User: The target is Host attachment protein: MSRFDIGHKSWVIVCDGAKALFLRNDGDAGLVNLTVVDHQSQPDEATRDLGSDRPGRVHQSQGAGRSAMEDTDWHEQAEADFLKDVAGKIEKLVQSHEIKAMILVAPPKALGILRPELASLPEGVLRAEVDKDLVKMTVPEIEKHLAALR

The starting nanobody, numbered sequentially along its chain, is: EVQLLESGGGEVQPGGSLRLSCAASGFTFSLHQMSWYRQAPGKQREWVSVIYSSGITRYAESVKGRFTISRDNAKNTLYLQMSSLRAEDTAVYYCAKNVIEMDRPGFYWGQGTLVTVKP

This is the structural model for those sequences.
């Protein structure tokens, strides 16, 4: 079986630093049919920074204190905390035998955070990592991307 | 299906404290992140705090150091301990859970509980 084959009841977890989709193949490897079982997202924050796009605030230097650098650190911390929680949920689903095989799809930075958090998964559970940012796509679009890898 | 029931709101003086509760049912509470949001009169609903299933917490800057989110997975209950309350904290507070509606991310909200901090 190819490491990109998605068997019956195998899972596909698609995420980035802000969103995660927990998909399960209710079809088979020949006719993939991904069902959304669950999702997580960082909370929408209505008190987000007052200004314009991120570049303007990044260039507003304040040598010390809680300036634009702390806003950037908050963003990176929020992404890391979110991804650690996604990894924890994966571990719980593996421990309960809901996930027996899975593919992880995330951008490289997110994979770098997830990989150490998932190091304790049993051998053979994580079948493949796909370094793509697909979480904003529809489920049929995700299916097409994964099929192209096989 | 999903039910979220907020309670614990009321009137307080500036500097006072309140503890909000949210009783949850209809889903596996311990596997889901839970959030508090609030909506002041005439304003958009804004995020207050989140607690992840791992126990990691995060706060909006406006409440950091004054509010503490927590959860009791055995009782399927989310909490928000509010202290050092200010007039600008006056709002209806909502417990929130992420849902997917017709392949779109969304939130399920409770009815809310009103917190009024006297001027």
């Amino acid at each position: 079986m190819s490491r990109f084959d998605i068997g019956h009841k195998s899972w596909v977890i698609v995420c980035d630093g802000a969103k995660a989709l927990f998909l399960r193949n209710d079809g088979d490897a020949g006719l993939v049919n991904l069902t959304v079982v669950d999702h997580q997202s960082q909370p929408d924050e209505a008190t987000r920074d007052l200004g314009s796009d991120r570049p303007g605030r990044v260039h507003q230097s304040q040598g010390a204190g809680r300036s634009a650098m702390e806003d950037t650190d908050w963003h990176e911390q929020a992404e890391a905390d979110f991804l650690k929680d996604v990894a924890g949920k994966i571990e719980k689903l593996v421990q309960s035998h809901e996930i027996k095989a899975m593919i992880l799809v995330a951008p490289p930075k997110a994979l770098g955070i997830l990989r150490p958090e998932l190091a304790s998964l049993p051998e053979g559970v994580l079948r493949a990592e796909v370094d793509k940012d697909l979480v904003k796509m529809t489920v049929p679009e995700i299916e097409k991307h994964l099929a192209a890898l096989r | 299906e999903v039910q979220l029931l907020e309670s614990g709101g009321g009137e307080v003086q500036p500097g006072g404290s309140l503890r909000l509760s949210c009783a949850a049912s209809g889903f596996t509470f311990s596997l889901h992140q839970m959030s508090w949001y609030r909506q002041a009169p005439g304003k958009q609903r804004e995020w207050v705090s989140v607690i992840y299933s791992s126990g990691i917490t995060r706060y909006a800057e406006s409440v950091k150091g004054r509010f503490t989110i927590s959860r009791d997975n055995a009782k399927n209950t989310l909490y928000l301990q509010m202290s050092s309350l200010r007039a600008e904290d006056t709002a209806v507070y909502y417990c929130a859970k992420n849902v997917i509606e017709m392949d779109r991310p969304g939130f399920y909200w409770g009815q809310g509980t009103l917190v009024t901090v006297k001027p």

Expert: Every structure and binding outcome here is a computational prediction, and none comes from an assay.

User: What does Leu31→Gly in the binder's CDR1 do?

Expert: By the model, this candidate is less likely to bind than the starting design, which stays as the reference. Neither can be placed reliably on the target, so there are no contacts to explain the difference.

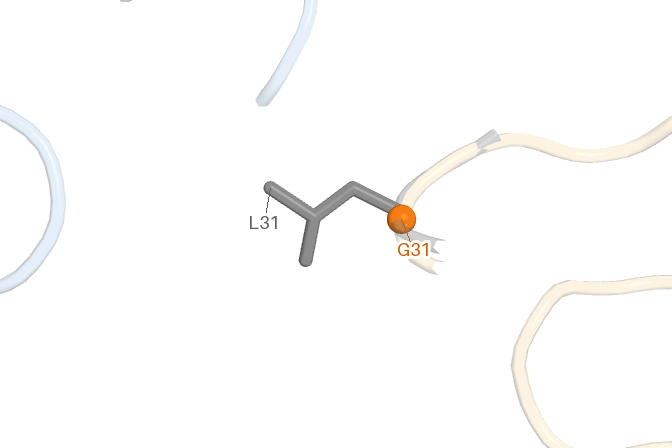
Leu31→Gly, with the old binder overlaid on the new pose, the old side chain gray and the new residue orange; target residues, blue in close-ups, are too distant to appear. These views use one predicted model apiece and draw its polar contacts as dashes; some don't hold up in repeat predictions, and the text doesn't count them.

User: What about Ile100→Val in CDR3?

Expert: The model finds it more likely to bind, and it becomes the reference. A well-defined pose appears, with Val100 resting against target Val36 and Asp38. Valine keeps isoleucine's branched, hydrophobic character with one carbon fewer, so the site may favor a compact side chain.

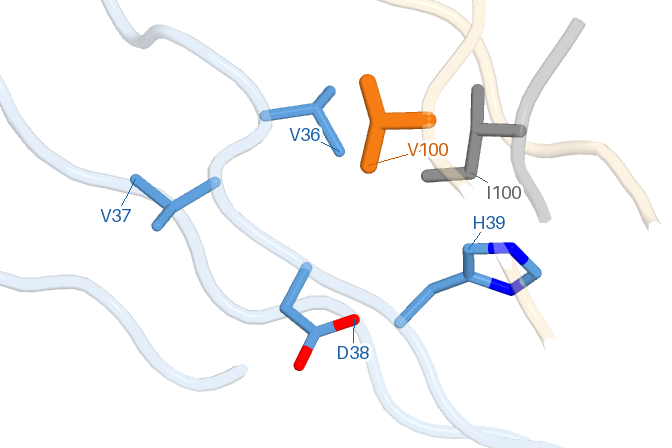
Ile100→Val, with target Val36, Val37, Asp38 and His39.

User: And Val100→Lys at the same position?

Expert: Binding is far less likely, by the model, so Val100 stays. Where valine lies against target Val36 and Asp38, lysine leaves the binder without a reliable placement. A long, charged chain probably suits this spot poorly, even with an aspartate nearby.

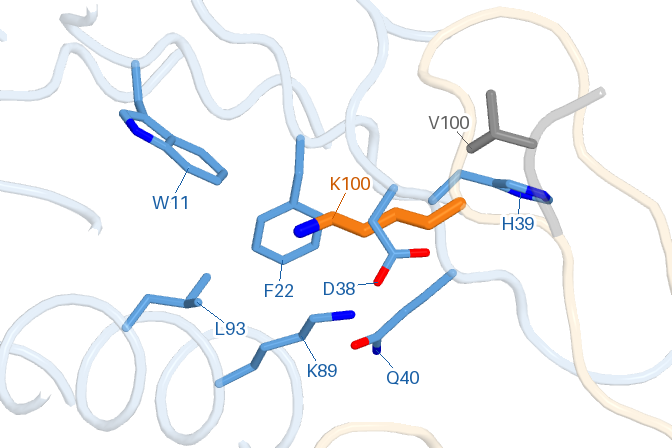
Val100→Lys overlaid on the reference pose, with target residues including Trp11, Phe22, Asp38 and Lys89.

User: How does Gly106→Tyr in CDR3 fare?

Expert: This candidate is far less likely to bind, by the model, and is dropped. The backbone of Gly106 hydrogen-bonds to target His39, whereas the tyrosine version has no dependable pose. The large ring may crowd the interface or alter the loop's shape.

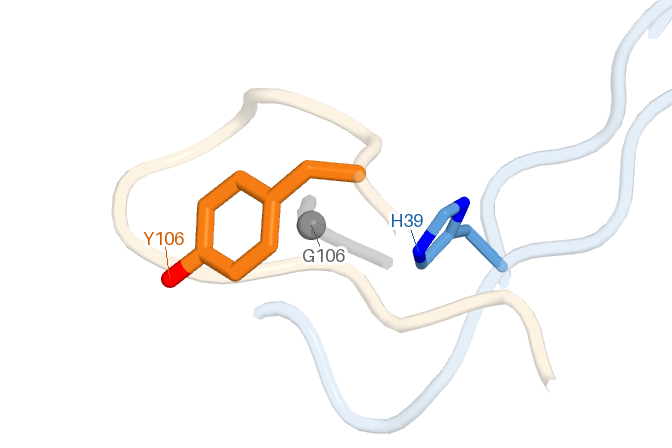
Gly106→Tyr overlaid on the reference pose, with target His39.

User: What happens with Tyr108→Met, at the end of CDR3?

Expert: It is more likely to bind, by the model, so Met108 joins Val100 in the reference. Neither tyrosine nor methionine keeps a consistent contact with the target here, so the contacts do not explain the gain. An indirect effect on how CDR3 sits is possible.

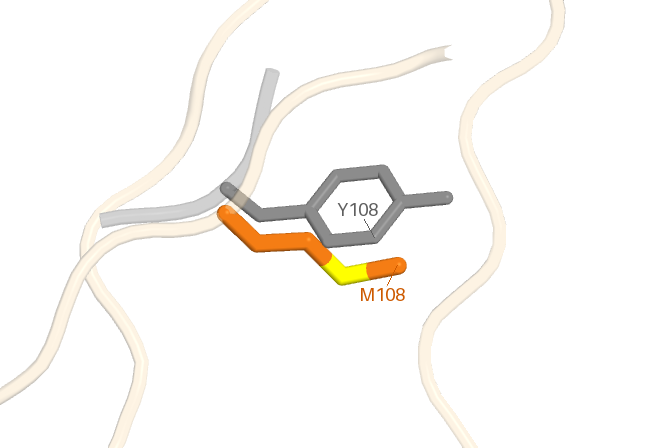
Tyr108→Met, with no target residue near enough to draw.

User: What does Asp103→Val do in CDR3?

Expert: The model makes it less likely to bind, and the reference stands. Asp103 lies against target Thr35 and hydrogen-bonds to the backbone of Val36, while valine only grazes Val36. The pose shifts, bringing binder Tyr37 against target Thr47 and binder Gln44 against target Arg48, and adding a backbone hydrogen bond between binder Arg45 and target Thr47. These framework contacts apparently do not compensate. Valine branches close to the backbone and may hinder the bend this loop needs.

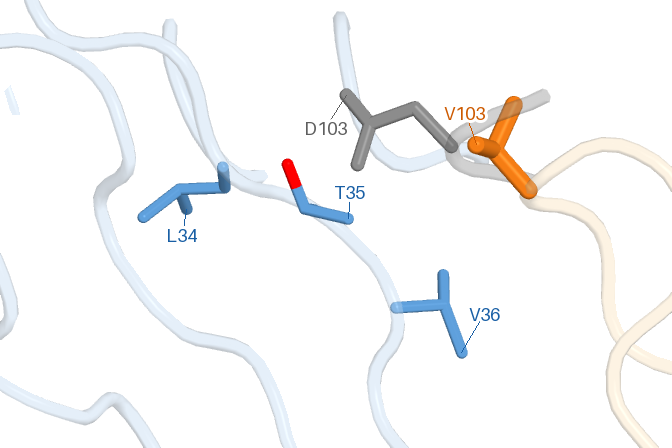
Asp103→Val, with target Leu34, Thr35 and Val36.

User: How about Gly106→Asn?

Expert: By the model, binding is less likely, so glycine stays. The backbone hydrogen bond to target His39 survives, and in the shifted pose binder Asn98 gains a bond to the His39 backbone. Those contacts do not account for the decline. Together with the tyrosine result, it suggests that position 106 has limited room.

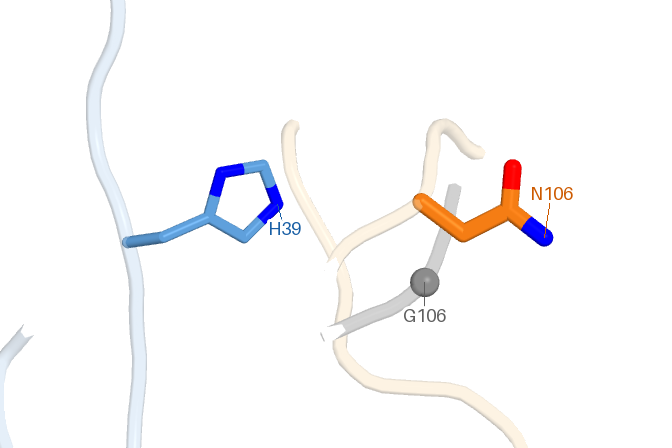
Gly106→Asn, with target His39.

User: What comes of Ser53→Arg in CDR2?

Expert: It is about as likely to bind as the reference, by the model, and is not kept. Ser53 hydrogen-bonds to target Asp85 through its backbone and side chain. Arginine forms a salt bridge with Asp85, bonds to its backbone and leans on target Gly88 and Lys89. The pose also shifts, setting binder Trp47 against target Asp44. The cost of holding a flexible, positive chain beside a lysine may cancel these gains.

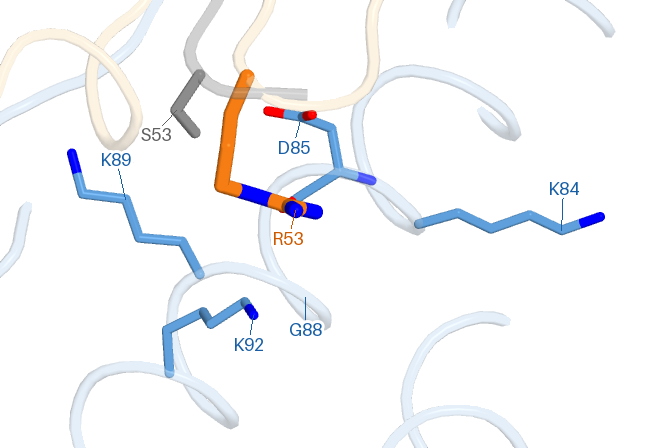
Ser53→Arg, with target Lys84, Asp85, Gly88, Lys89 and Lys92.

User: And Pro105→His in CDR3?

Expert: The model judges this candidate far less likely to bind, so proline remains. Pro105 sits against target His39, and with histidine no trustworthy pose emerges. Proline probably provides both a compact packing surface and a backbone restraint that the larger, polar histidine cannot reproduce.

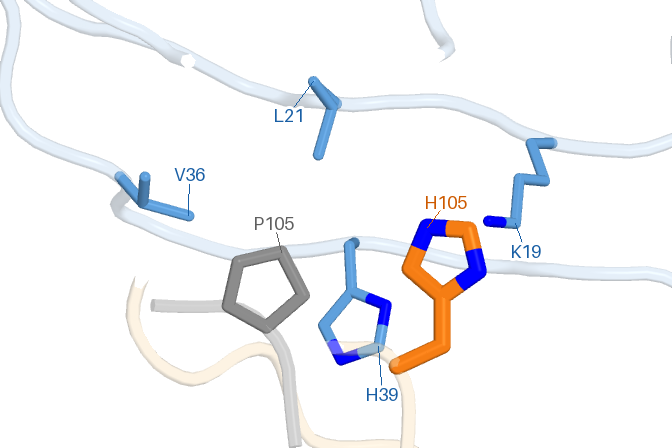
Pro105→His overlaid on the reference pose, with target Lys19, Leu21, Val36 and His39.

User: What is the effect of Asp103→Asn?

Expert: Binding becomes more likely, by the model, and Asn103 enters the reference. It keeps aspartate's contact with target Thr35 and hydrogen bond to the Val36 backbone, while also bonding to the Leu34 backbone and nestling against Val36. As the pose shifts, binder Tyr37 meets target Thr47 and binder Asn98 bonds to the backbone of target His39. The mutation removes a negative charge and adds a hydrogen-bond donor with little change in shape, which may suit the backbone of this target strand.

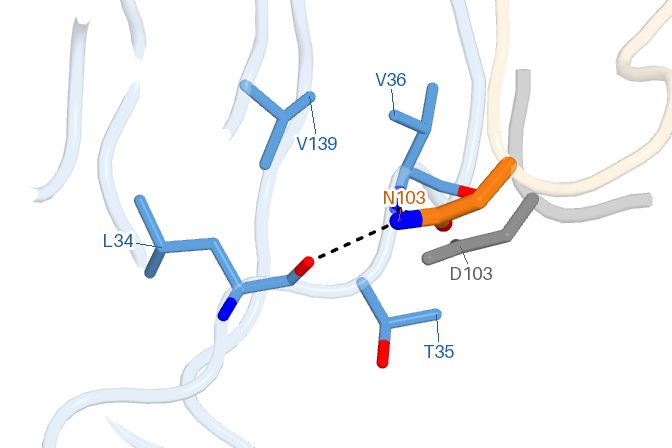
Asp103→Asn, with target Leu34, Thr35, Val36 and Val139.

User: How does Asn98→Tyr in CDR3 compare?

Expert: It is far less likely to bind, by the model, and Asn98 is retained. Asparagine touches target His39 and hydrogen-bonds to its backbone, its side chain and Ser41. Tyrosine lies against both residues without those bonds. In the altered pose, binder His32, Gln33 and Val100 gain contacts with target Asp38, Gln40 and His39, respectively. However, binder Tyr37 leaves target Thr47, and binder Asn103 loses its bonds to target Leu34 and Val36. The ring seems to break a close polar fit, with effects farther along the loop.

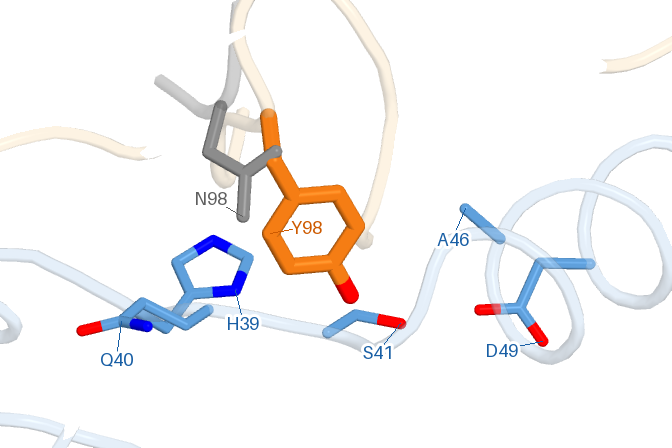
Asn98→Tyr, with target His39, Gln40, Ser41, Ala46 and Asp49.

User: What about Tyr59→Asp in CDR2?

Expert: The modelled likelihood of binding hardly moves, and the reference is unchanged. Neither residue has a lasting contact with the target, which may be why such a different size and charge is tolerated.

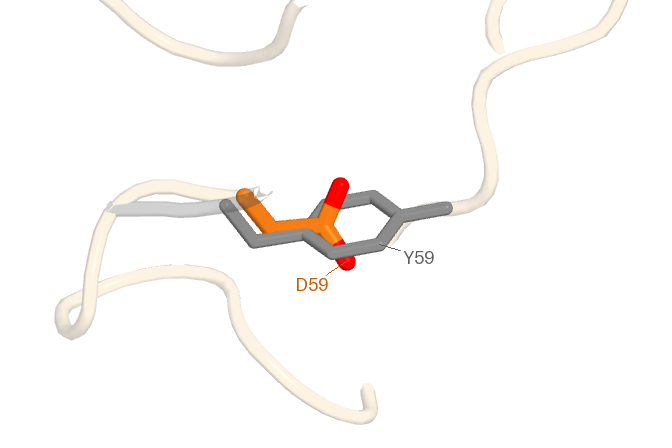
Tyr59→Asp, with no target residue near enough to draw.

User: What does Ser53→Asn do?

Expert: By the model, it is about equally likely to bind, so serine stays. Asparagine preserves the backbone and side-chain hydrogen bonds to target Asp85 and also bonds to target Lys92, but the pose shifts and binder Tyr37 loses target Thr47. Serine, arginine and asparagine all engage Asp85 and fare alike, suggesting that additional contacts here add little.

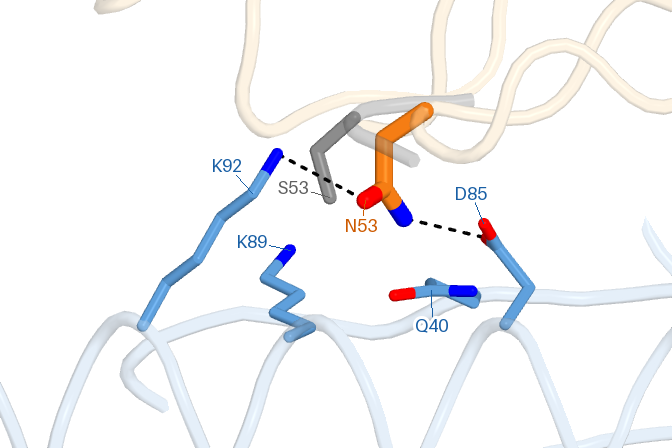
Ser53→Asn, with target Gln40, Asp85, Lys89 and Lys92.

User: And Tyr52→Asn, next door in CDR2?

Expert: This candidate is less likely to bind, by the model, and is set aside. Tyr52 lies against target Phe82 and Asp85. Asparagine still touches Asp85 and hydrogen-bonds to it, but gives up Phe82. Binder Ser53 trades its bonds to Asp85 for a bond to target Lys92, and the backbone of binder Leu31 loses its bond to target Lys89. The aromatic ring probably helps seat the binder on this helix.

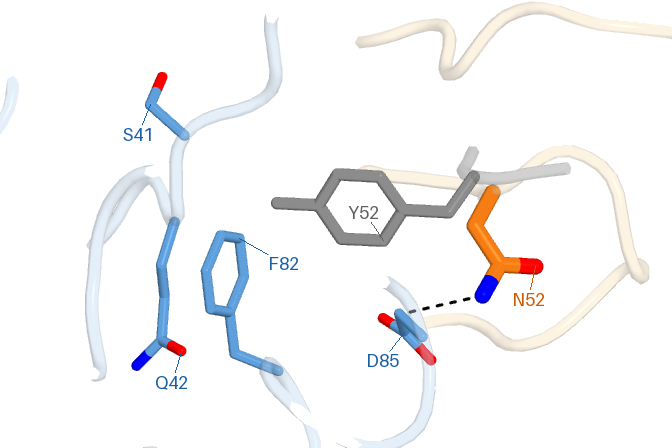
Tyr52→Asn, with target Ser41, Gln42, Phe82 and Asp85.

User: What happens with Asn103→Gly?

Expert: The model finds it about as likely to bind, and the reference keeps Asn103. Glycine merely brushes target Val36, losing the contact with Thr35 and the bonds to the Leu34 and Val36 backbone. Binder Tyr37 also leaves target Thr47, and binder Asn98 loses its bond to the target His39 backbone. The contacts do not explain the even outcome. Glycine and asparagine are both uncharged and comfortable in tight turns, whereas aspartate is charged and valine favors extended backbones, so loop shape and charge may matter more here than those bonds.

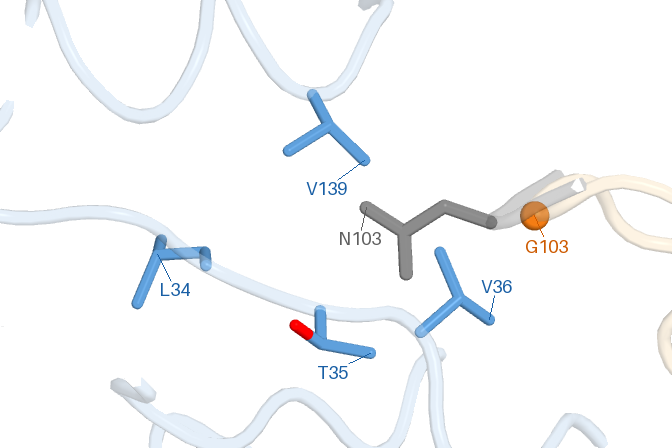
Asn103→Gly, with target Leu34, Thr35, Val36 and Val139.

User: How does Gly106→Ala fare?

Expert: Binding is about as likely as before, by the model, so glycine is kept. Alanine makes the same backbone hydrogen bond to target His39. With a methyl group tolerated, asparagine unfavorable and tyrosine much more so, size looks like the constraint at this position.

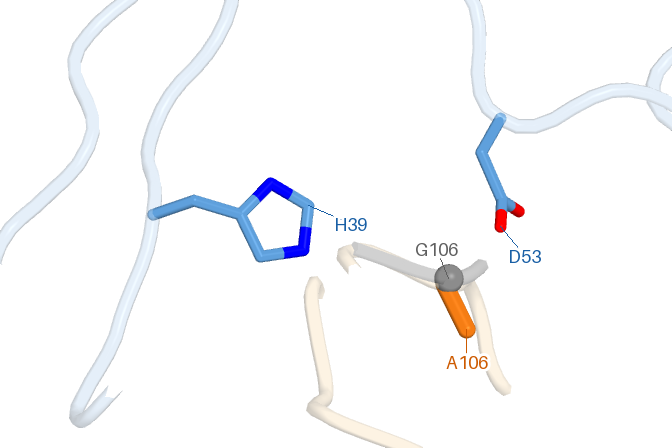
Gly106→Ala, with target His39 and Asp53.

User: What about Tyr52→Phe?

Expert: By the model, it is roughly as likely to bind as the reference, which keeps tyrosine. Phenylalanine rests against target Phe82 and Asp85 just as tyrosine does. Given the decline with asparagine, this suggests that the ring matters and the hydroxyl is dispensable.

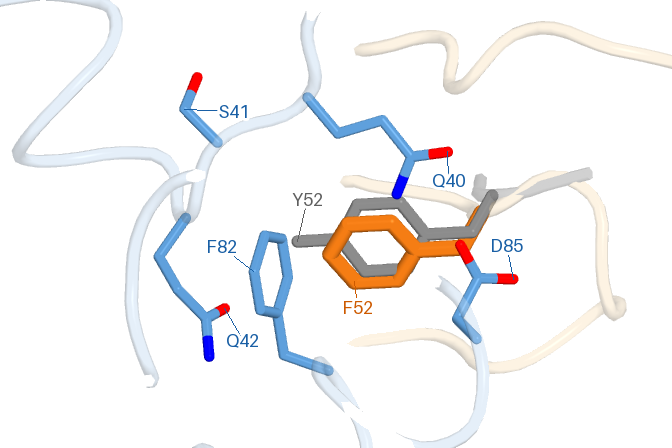
Tyr52→Phe, with target Gln40, Ser41, Gln42, Phe82 and Asp85.

User: Which design comes out best overall?

Expert: The reference carrying Ile100→Val + Asp103→Asn + Tyr108→Met, all in CDR3. By the model, it is far more likely to bind than the starting design, and its interface is predicted with confidence.

Its sequence is: EVQLLESGGGEVQPGGSLRLSCAASGFTFSLHQMSWYRQAPGKQREWVSVIYSSGITRYAESVKGRFTISRDNAKNTLYLQMSSLRAEDTAVYYCAKNVVEMNRPGFMWGQGTLVTVKP

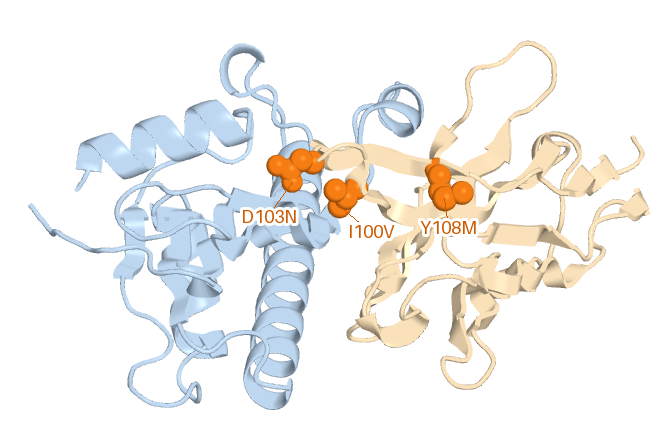
The whole final complex, with the target pale blue, the binder pale orange and the side chains that differ from the start as orange spheres.

User: What does this target want from a binder?

Expert: The predictions favor a CDR3 that fits closely along the target strand from Leu34 to Ser41, especially around His39. On the binder, that means a small polar side chain like Asn98 to hydrogen-bond with target His39 and Ser41, a compact hydrophobic Val100 against target Val36, and Pro105 against His39. The backbones of binder Val99 and Gly106 also bond to His39, and position 106 does best with glycine or alanine. Position 103 favors asparagine or glycine, and methionine is preferred to tyrosine at 108 for reasons the contacts leave open.

At the target's helix, the predictions favor an aromatic ring at binder position 52 against target Phe82 and Asp85, with polar residues at 53 and 54 bonding to Asp85. Binder Leu31, Ile56 and Arg58 extend the contact along the helix, while binder Gln33, Tyr37, Trp47 and Val50 meet the target between Gln40 and Thr47. Of these supporting positions only 31 is varied, with glycine faring worse, and position 54 is also untested.

The predictions argue against bulky rings at 98 and 106, asparagine at 52 or 106, lysine at 100, valine at 103 and histidine at 105. They show no clear benefit from extra contacts at 53, so the fit of the loops appears to count for more than added contacts alone.